The target is a prevent-host-death protein from Bacteroidota, possibly a single domain of it. The binding site runs along a helical stretch, through a loop and onto a short helix near the C-terminus. The binder is a 92-residue minibinder with four helices.

Target sequence: MNFPKANYVVDKQGQKLFVQLSVSEWETFLKEVKQLKAEIELKRQLKDAFKEVGQIQRGEKKATTLKDFLNEI

Starting binder: SPAKKAIKIFIQFAKIVLLAIEEGVDEEVIAKVVKEDGEEVLKALEKAIEVLKDKDPEQAKLLEKLAKKLKELIKNEKVSEKFYEFFKSLLD

Predicted complex (target, then binder):
Amino acid sequence: MNFPKANYVVDKQGQKLFVQLSVSEWETFLKEVKQLKAEIELKRQLKDAFKEVGQIQRGEKKATTLKDFLNEI
Amino acid sequence: SPAKKAIKIFIQFAKIVLLAIEEGVDEEVIAKVVKEDGEEVLKALEKAIEVLKDKDPEQAKLLEKLAKKLKELIKNEKVSEKFYEFFKSLLD
Repeated sequence: MNFPKANYVVDKQGQKLFVQLSVSEWETFLKEVKQLKAEIELKRQLKDAFKEVGQIQRGEKKATTLKDFLNEI
Repeated sequence: SPAKKAIKIFIQFAKIVLLAIEEGVDEEVIAKVVKEDGEEVLKALEKAIEVLKDKDPEQAKLLEKLAKKLKELIKNEKVSEKFYEFFKSLLD
């Protein structure tokens, strides 16, 4: 998704110092960042789970039933 | 965090089912495990969603998506093919 052009506060040399967004635009951006971070973390955990299944098949890790797992957490 | 706990339970469920499929467990046994263990996972997801919907609605929305997908998975009798599709859809 393309980032909308933001208003910039610049110095006399044209160096961008600050960006201005409406409160609505800021809150929408934060909501989107939060969603993306949650999705990235879930995907990372799923990839780790796939690797772990391979380790269990090779005898490098012990499998745990859901019942035992629930008792441990 | 309630979201972390629910996701850990979901991940453990996914590992159990993946291992059963990879070991060549019979389809009827896999479907029974998915139904029984999947219903426990749904309980955990729905409990976390209730706690989070006012506090962290973005996490609640993620858990709601997982719960919806899991509900559809549990209704199926040919689970091993559907489970790979389900799992891959979460990675994309």

All structures and outcomes here are computed, and none is measured. Each design is compared with the parent sequence, the best one up to that point, which changes only when a design scores above it. Binder residues are given by position, and names such as L46 always denote target residues.

## Design 1

Replacing F with L at position 87, in helix 4, is predicted to be highly damaging. The phenylalanine rests against target L46 and F50, whereas the variant yields no reliable complex. This particular parent sequence may depend on the ring to cover that hydrophobic patch.

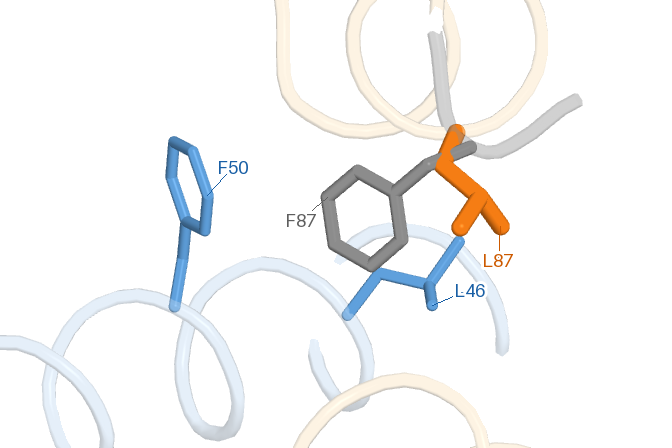
F to L at position 87 near L46 and F50, with the old side chain gray, the new one orange and target residues blue. In every panel, a dashed line is a polar contact in that particular model; some don't hold up in repeat predictions, and the text doesn't count them.

## Design 2

With E to I at position 22, in helix 1, the design scores above the parent sequence and takes its place. Glutamate only grazes target Q57, while isoleucine packs against it, probably extending the helix's nonpolar face. The gain comes despite position 62 losing contact with L42.

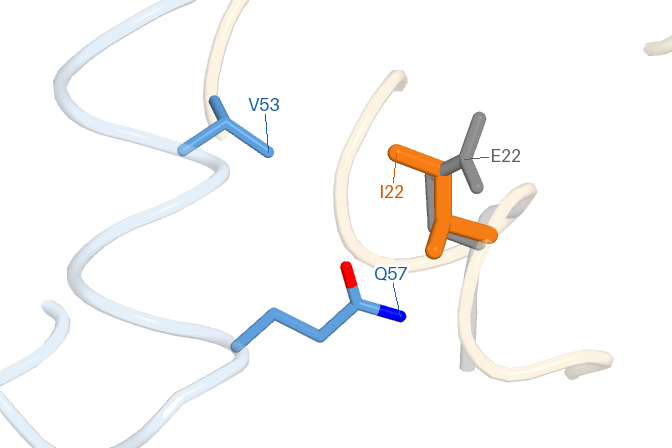
E to I at position 22, with target V53 and Q57.

## Design 3

K to R at position 35, in helix 2, is predicted to be tolerated, with no real change. Neither side chain engages the target consistently. Position 62 regains L42, without evident benefit.

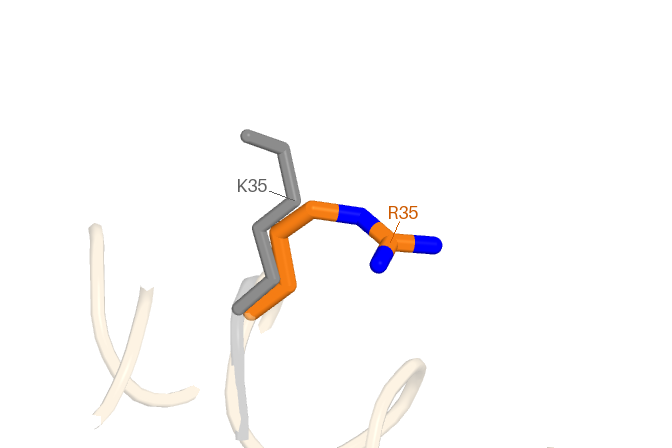
K to R at position 35, with no target residue near enough to draw.

## Design 4

D to F at position 37, in helix 2, scores far below the parent sequence. Aspartate lies against target L66, and with phenylalanine the complex cannot be modelled reliably. The neighbouring surface is hydrophobic but may lack room for a ring.

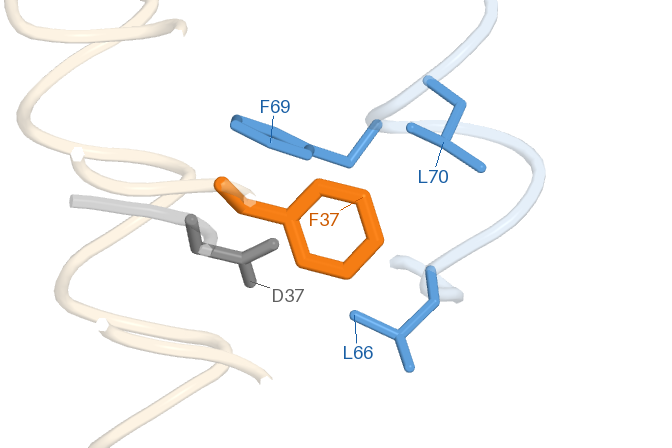
D to F at position 37, with target L66, F69 and L70.

## Design 5

The replacement Q to Y at position 12, in helix 1, is predicted to be severely damaging. Glutamine hydrogen-bonds to the backbone of target T64 and packs against L66 and F69. Tyrosine gives no dependable binding mode, plausibly because its rigid ring cannot reproduce that fit.

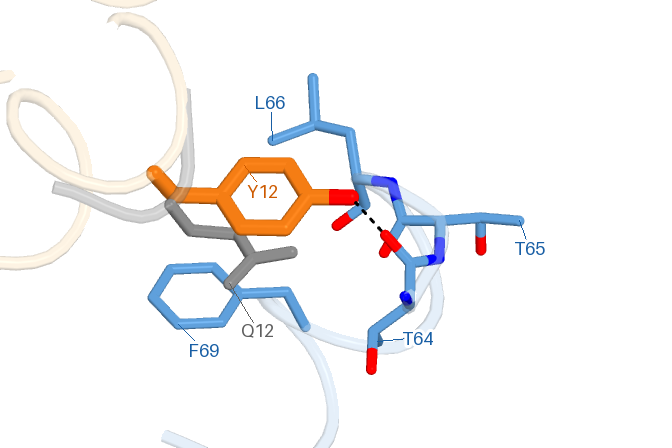
Q to Y at position 12, with target T64, T65, L66 and F69.

## Design 6

Together, L to M at position 19, D to W at position 37 and E to R at position 40 score far below the parent sequence. The leucine, in helix 1, covers target V53, I56 and Q57; in helix 2, the aspartate touches L66 and the glutamate brushes L66 and L70. No credible complex emerges. Tryptophan is suspect given design 4, but its effect is not isolated.

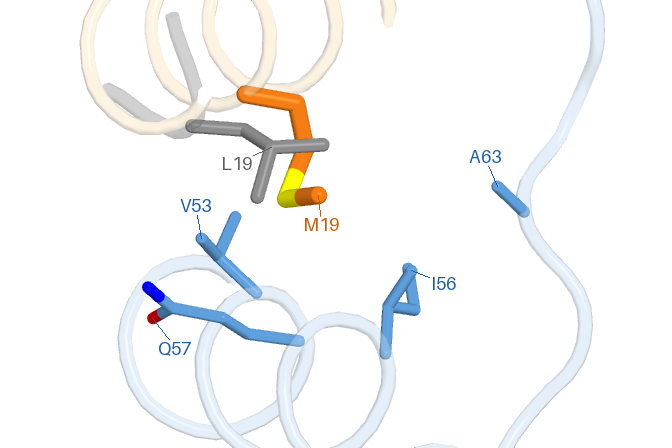
L to M at position 19, with target V53, I56, Q57 and A63.

## Design 7

D to E at position 92, the C-terminus, scores level with the parent sequence. Both residues make a backbone hydrogen bond to target K43, so side-chain length seems to matter little.

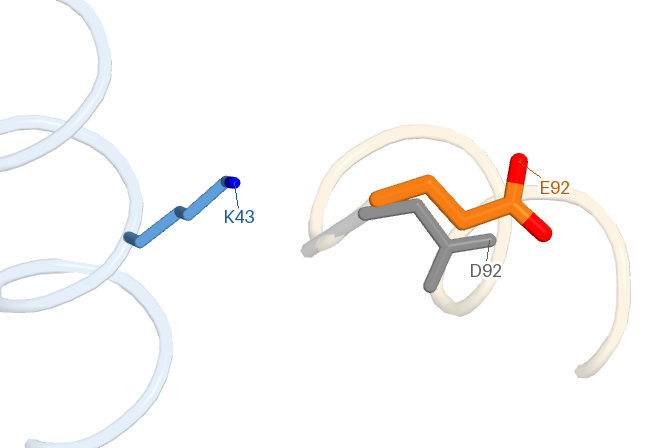
D to E at position 92, with target K43.

## Design 8

For K to L at position 15, in helix 1, the predicted damage is large. Lysine lays its hydrocarbon stem along target A49, E52 and V53 and forms a salt bridge with E52. Leucine offers neither the reach nor the charge, which may explain why its placement on the target is unresolved.

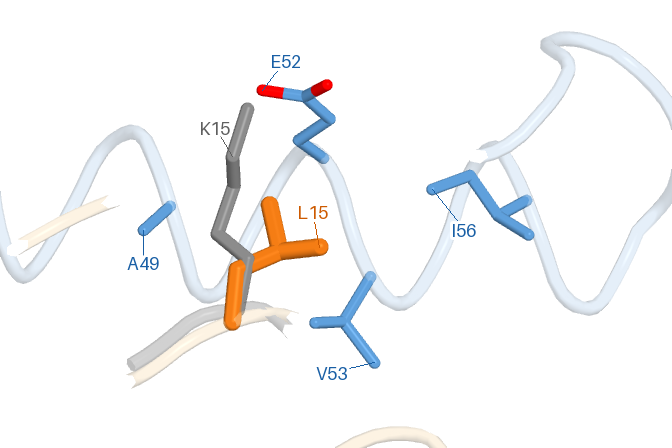
K to L at position 15, with target A49, E52, V53 and I56.

## Design 9

Pairing D to S at position 37 with E to T at position 58 scores below the parent sequence. Serine only skims target L66 and its neighbours. In helix 3, threonine touches K34 and Q35 but gives up glutamate's contact with K31 and salt bridge to K34. Packing also shifts: positions 5, 8 and 9 lose contacts around the target's short helix, while 13, 16 and 33 gain them. Either replacement could be responsible.

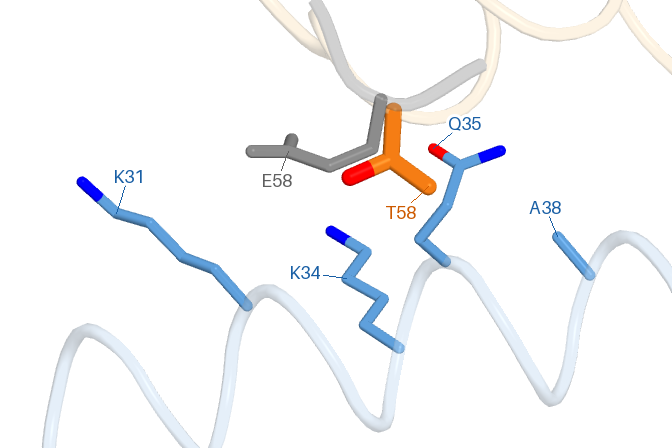
E to T at position 58, with target K31, K34, Q35 and A38.

## Design 10

The combination of I to Y at position 11, K to M at position 15 and K to N at position 61 is predicted to be highly damaging. The isoleucine, in helix 1, packs on target Q45 and L46, while position 61, in helix 3, scarcely reaches Q35. The variant has no trustworthy complex. Methionine cannot keep the E52 salt bridge and tyrosine may crowd the interface, but these effects are inseparable.

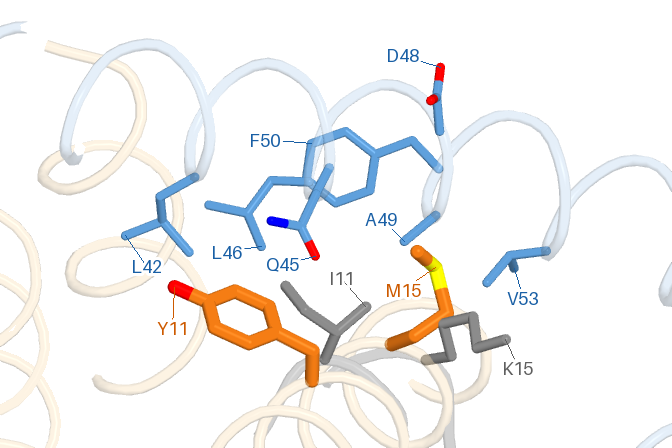
K to M at position 15 and I to Y at position 11, overlaid on the parent pose, with target residues including L46, A49 and V53.

## Design 11

A design with I to A at position 11, Q to K at position 12 and L to F at position 90 scores far below the parent sequence. The original residues contact target Q45 and L46, the T64 region, and L46, respectively. The new complex is too uncertain to interpret. Lost bulk at 11, added charge at 12 or a larger side chain in helix 4 could each contribute.

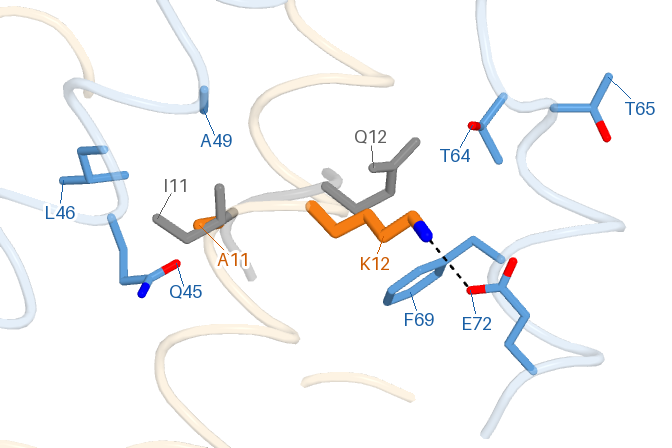
Q to K at position 12 and I to A at position 11, with target residues including Q45, L46, T64 and F69.

## Design 12

On its own, I to T at position 11 is predicted to be strongly damaging. Isoleucine's packing on target Q45 and L46 dwindles to glancing contact, suggesting that threonine is too small and polar. Elsewhere, position 19 loses Q57 and position 62 gains L42.

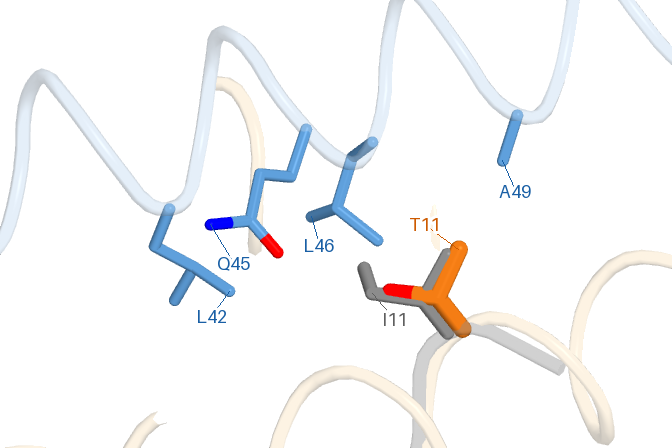
I to T at position 11, with target L42, Q45, L46 and A49.

## Design 13

L to Y at position 18 with E to I at position 40 is predicted to be advantageous, and both carry forward. Tyrosine, in helix 1, keeps leucine's partners, target F50 and V53, while isoleucine packs on L66, which glutamate only brushes. Positions 14 and 83 gain contact with F50, and position 23 hydrogen-bonds to Q57. Fuller cover of both hydrophobic patches is a likely explanation, though neither replacement is tested alone.

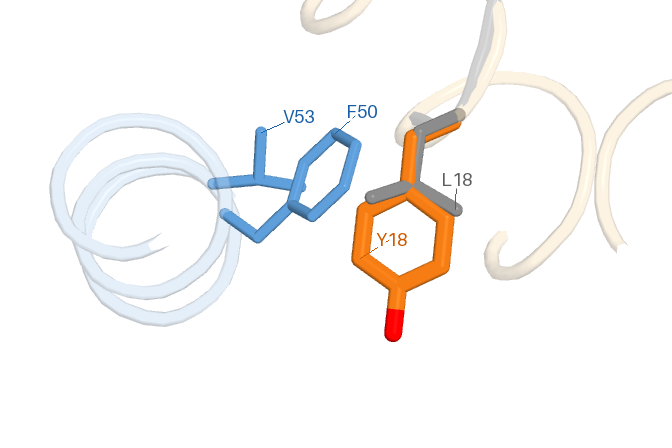
L to Y at position 18, with target F50 and V53.

## Design 14

With K to R at position 15, the design scores below the parent sequence. Arginine keeps the salt bridge to target E52 and packs on A49, V53 and I56, but brings its positive charge near target K61. Repulsion may outweigh a new contact between position 22 and V53.

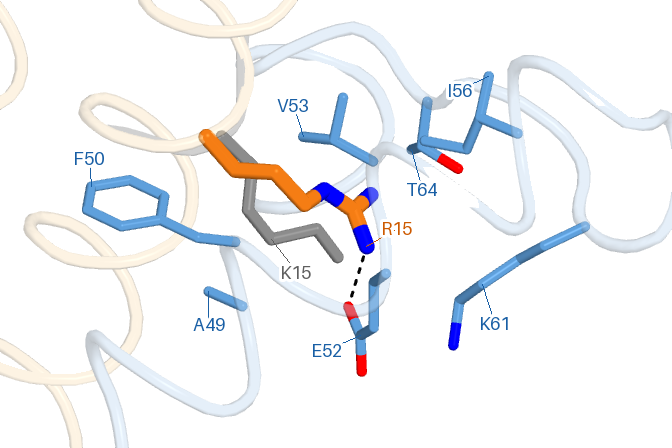
K to R at position 15, with target residues including E52, I56 and K61.

## Design 15

Y to W at position 18, V to S at position 41 and K to H at position 65 are predicted to be jointly tolerated, leaving the parent sequence in place. Tryptophan still packs on target F50 and V53, suggesting room for either ring. Positions 41 (helix 2) and 65 (helix 3) lose marginal contacts with L66 and E39, respectively, and position 23 loses its bond to Q57.

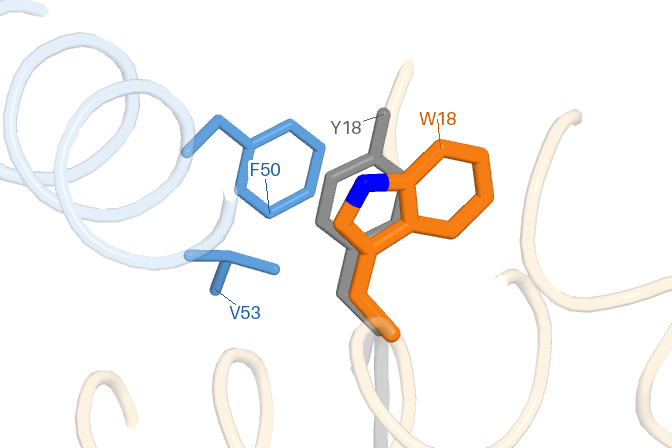
Y to W at position 18, with target F50 and V53.

## Design 16

The pair Q to V at position 12 and E to D at position 23, both in helix 1, scores below the parent sequence. Valine retains target L66 and F69 but cannot hydrogen-bond to the T64 backbone. Aspartate preserves the bond to Q57, and position 9 gains F69. The missing T64 bond is the likelier cause, though it is not isolated.

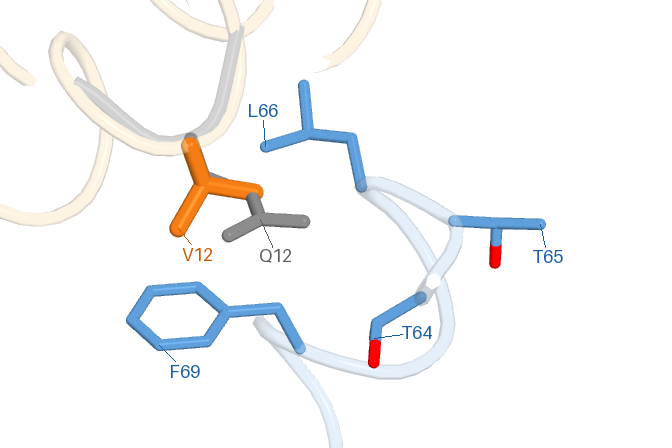
Q to V at position 12, with target T64, T65, L66 and F69.

## Design 17

F to I at position 87 scores about the same as the parent sequence and is not kept. Isoleucine still reaches target L46 and F50, so a ring appears dispensable in this background. Positions 19 and 23 lose Q57 and position 83 loses F50, at little apparent cost.

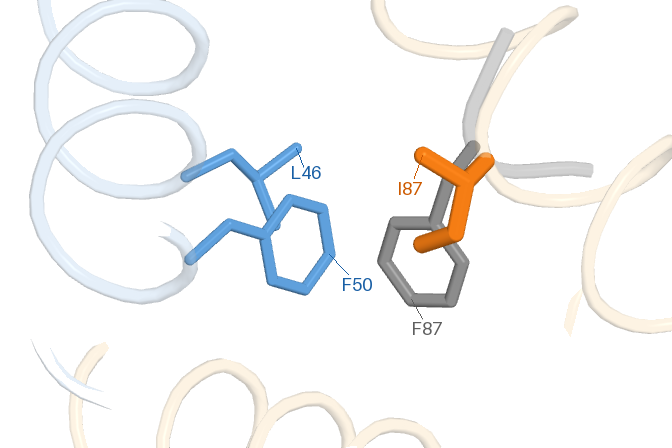
F to I at position 87, with target L46 and F50.

## Design 18

Combining A to G at position 14, in helix 1, with K to R at position 65 is predicted to be damaging. Glycine nearly loses alanine's contact with target F50 and may also loosen the helix. Arginine, like lysine, stays at the margin near E39. Position 91 gains a backbone hydrogen bond to K43 while position 23 loses Q57, and no single cause is established.

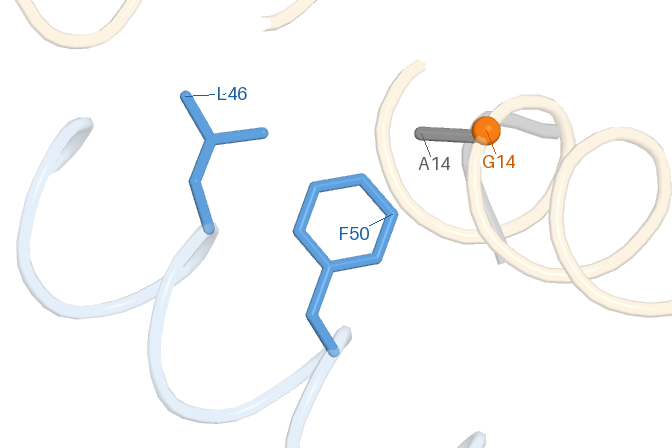
A to G at position 14, with target L46 and F50.

## Design 19

A to V at position 14, Q to N at position 59 and F to L at position 87 together score above the parent sequence and are kept. Valine packs on target L46, where alanine touches F50. Leucine retains F50 but releases L46, and position 83 loses F50. Position 59, in helix 3, remains peripheral near A38. The contrast with design 1 may arise because valine now covers L46 and the tyrosine at 18 helps cover F50, although no design tests this directly.

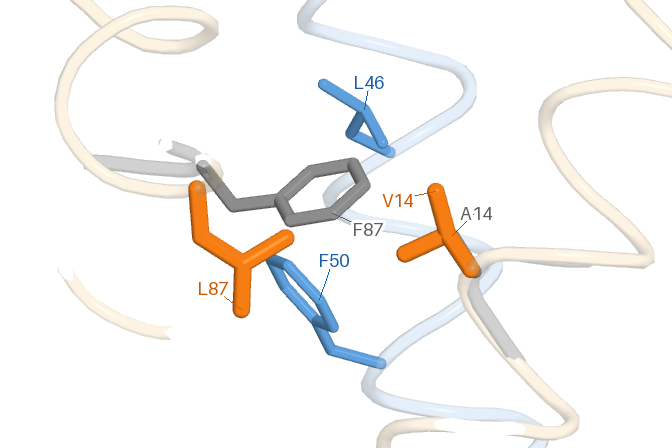
F to L at position 87 and A to V at position 14, with target L46 and F50.

## The resulting binder

Design 19 is the best overall. It combines the replacements from designs 2, 13 and 19, scores far above the starting binder, and has a confidently predicted interface.

Final binder: SPAKKAIKIFIQFVKIVYLAIIEGVDEEVIAKVVKEDGEIVLKALEKAIEVLKDKDPENAKLLEKLAKKLKELIKNEKVSEKFYEFLKSLLD

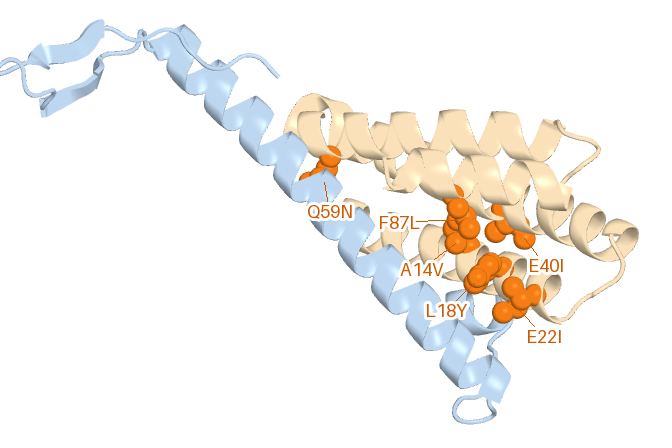
The final complex, with the target pale blue, the binder pale orange and side chains that differ from the start as orange spheres.

The predictions favor a largely hydrophobic face on helix 1, supported by helix 4, against target L46, F50 and V53. This means isoleucine at position 11, valine at 14, an aromatic ring at 18, leucine at 19 and isoleucine at 22. Position 87 needs a hydrophobic side chain whose best size appears to depend on its neighbours, and isoleucine at 40 suits L66. The support for positions 14, 18 and 40 comes only from combined replacements.

The favored polar anchors are glutamine at 12 for the T64 backbone, lysine at 15 for E52 and, less certainly, glutamate at 58 for K34. The predictions argue against rings at 12 or 37, a small polar residue at 11, loss of charge or added length at 15, and probably glycine at 14.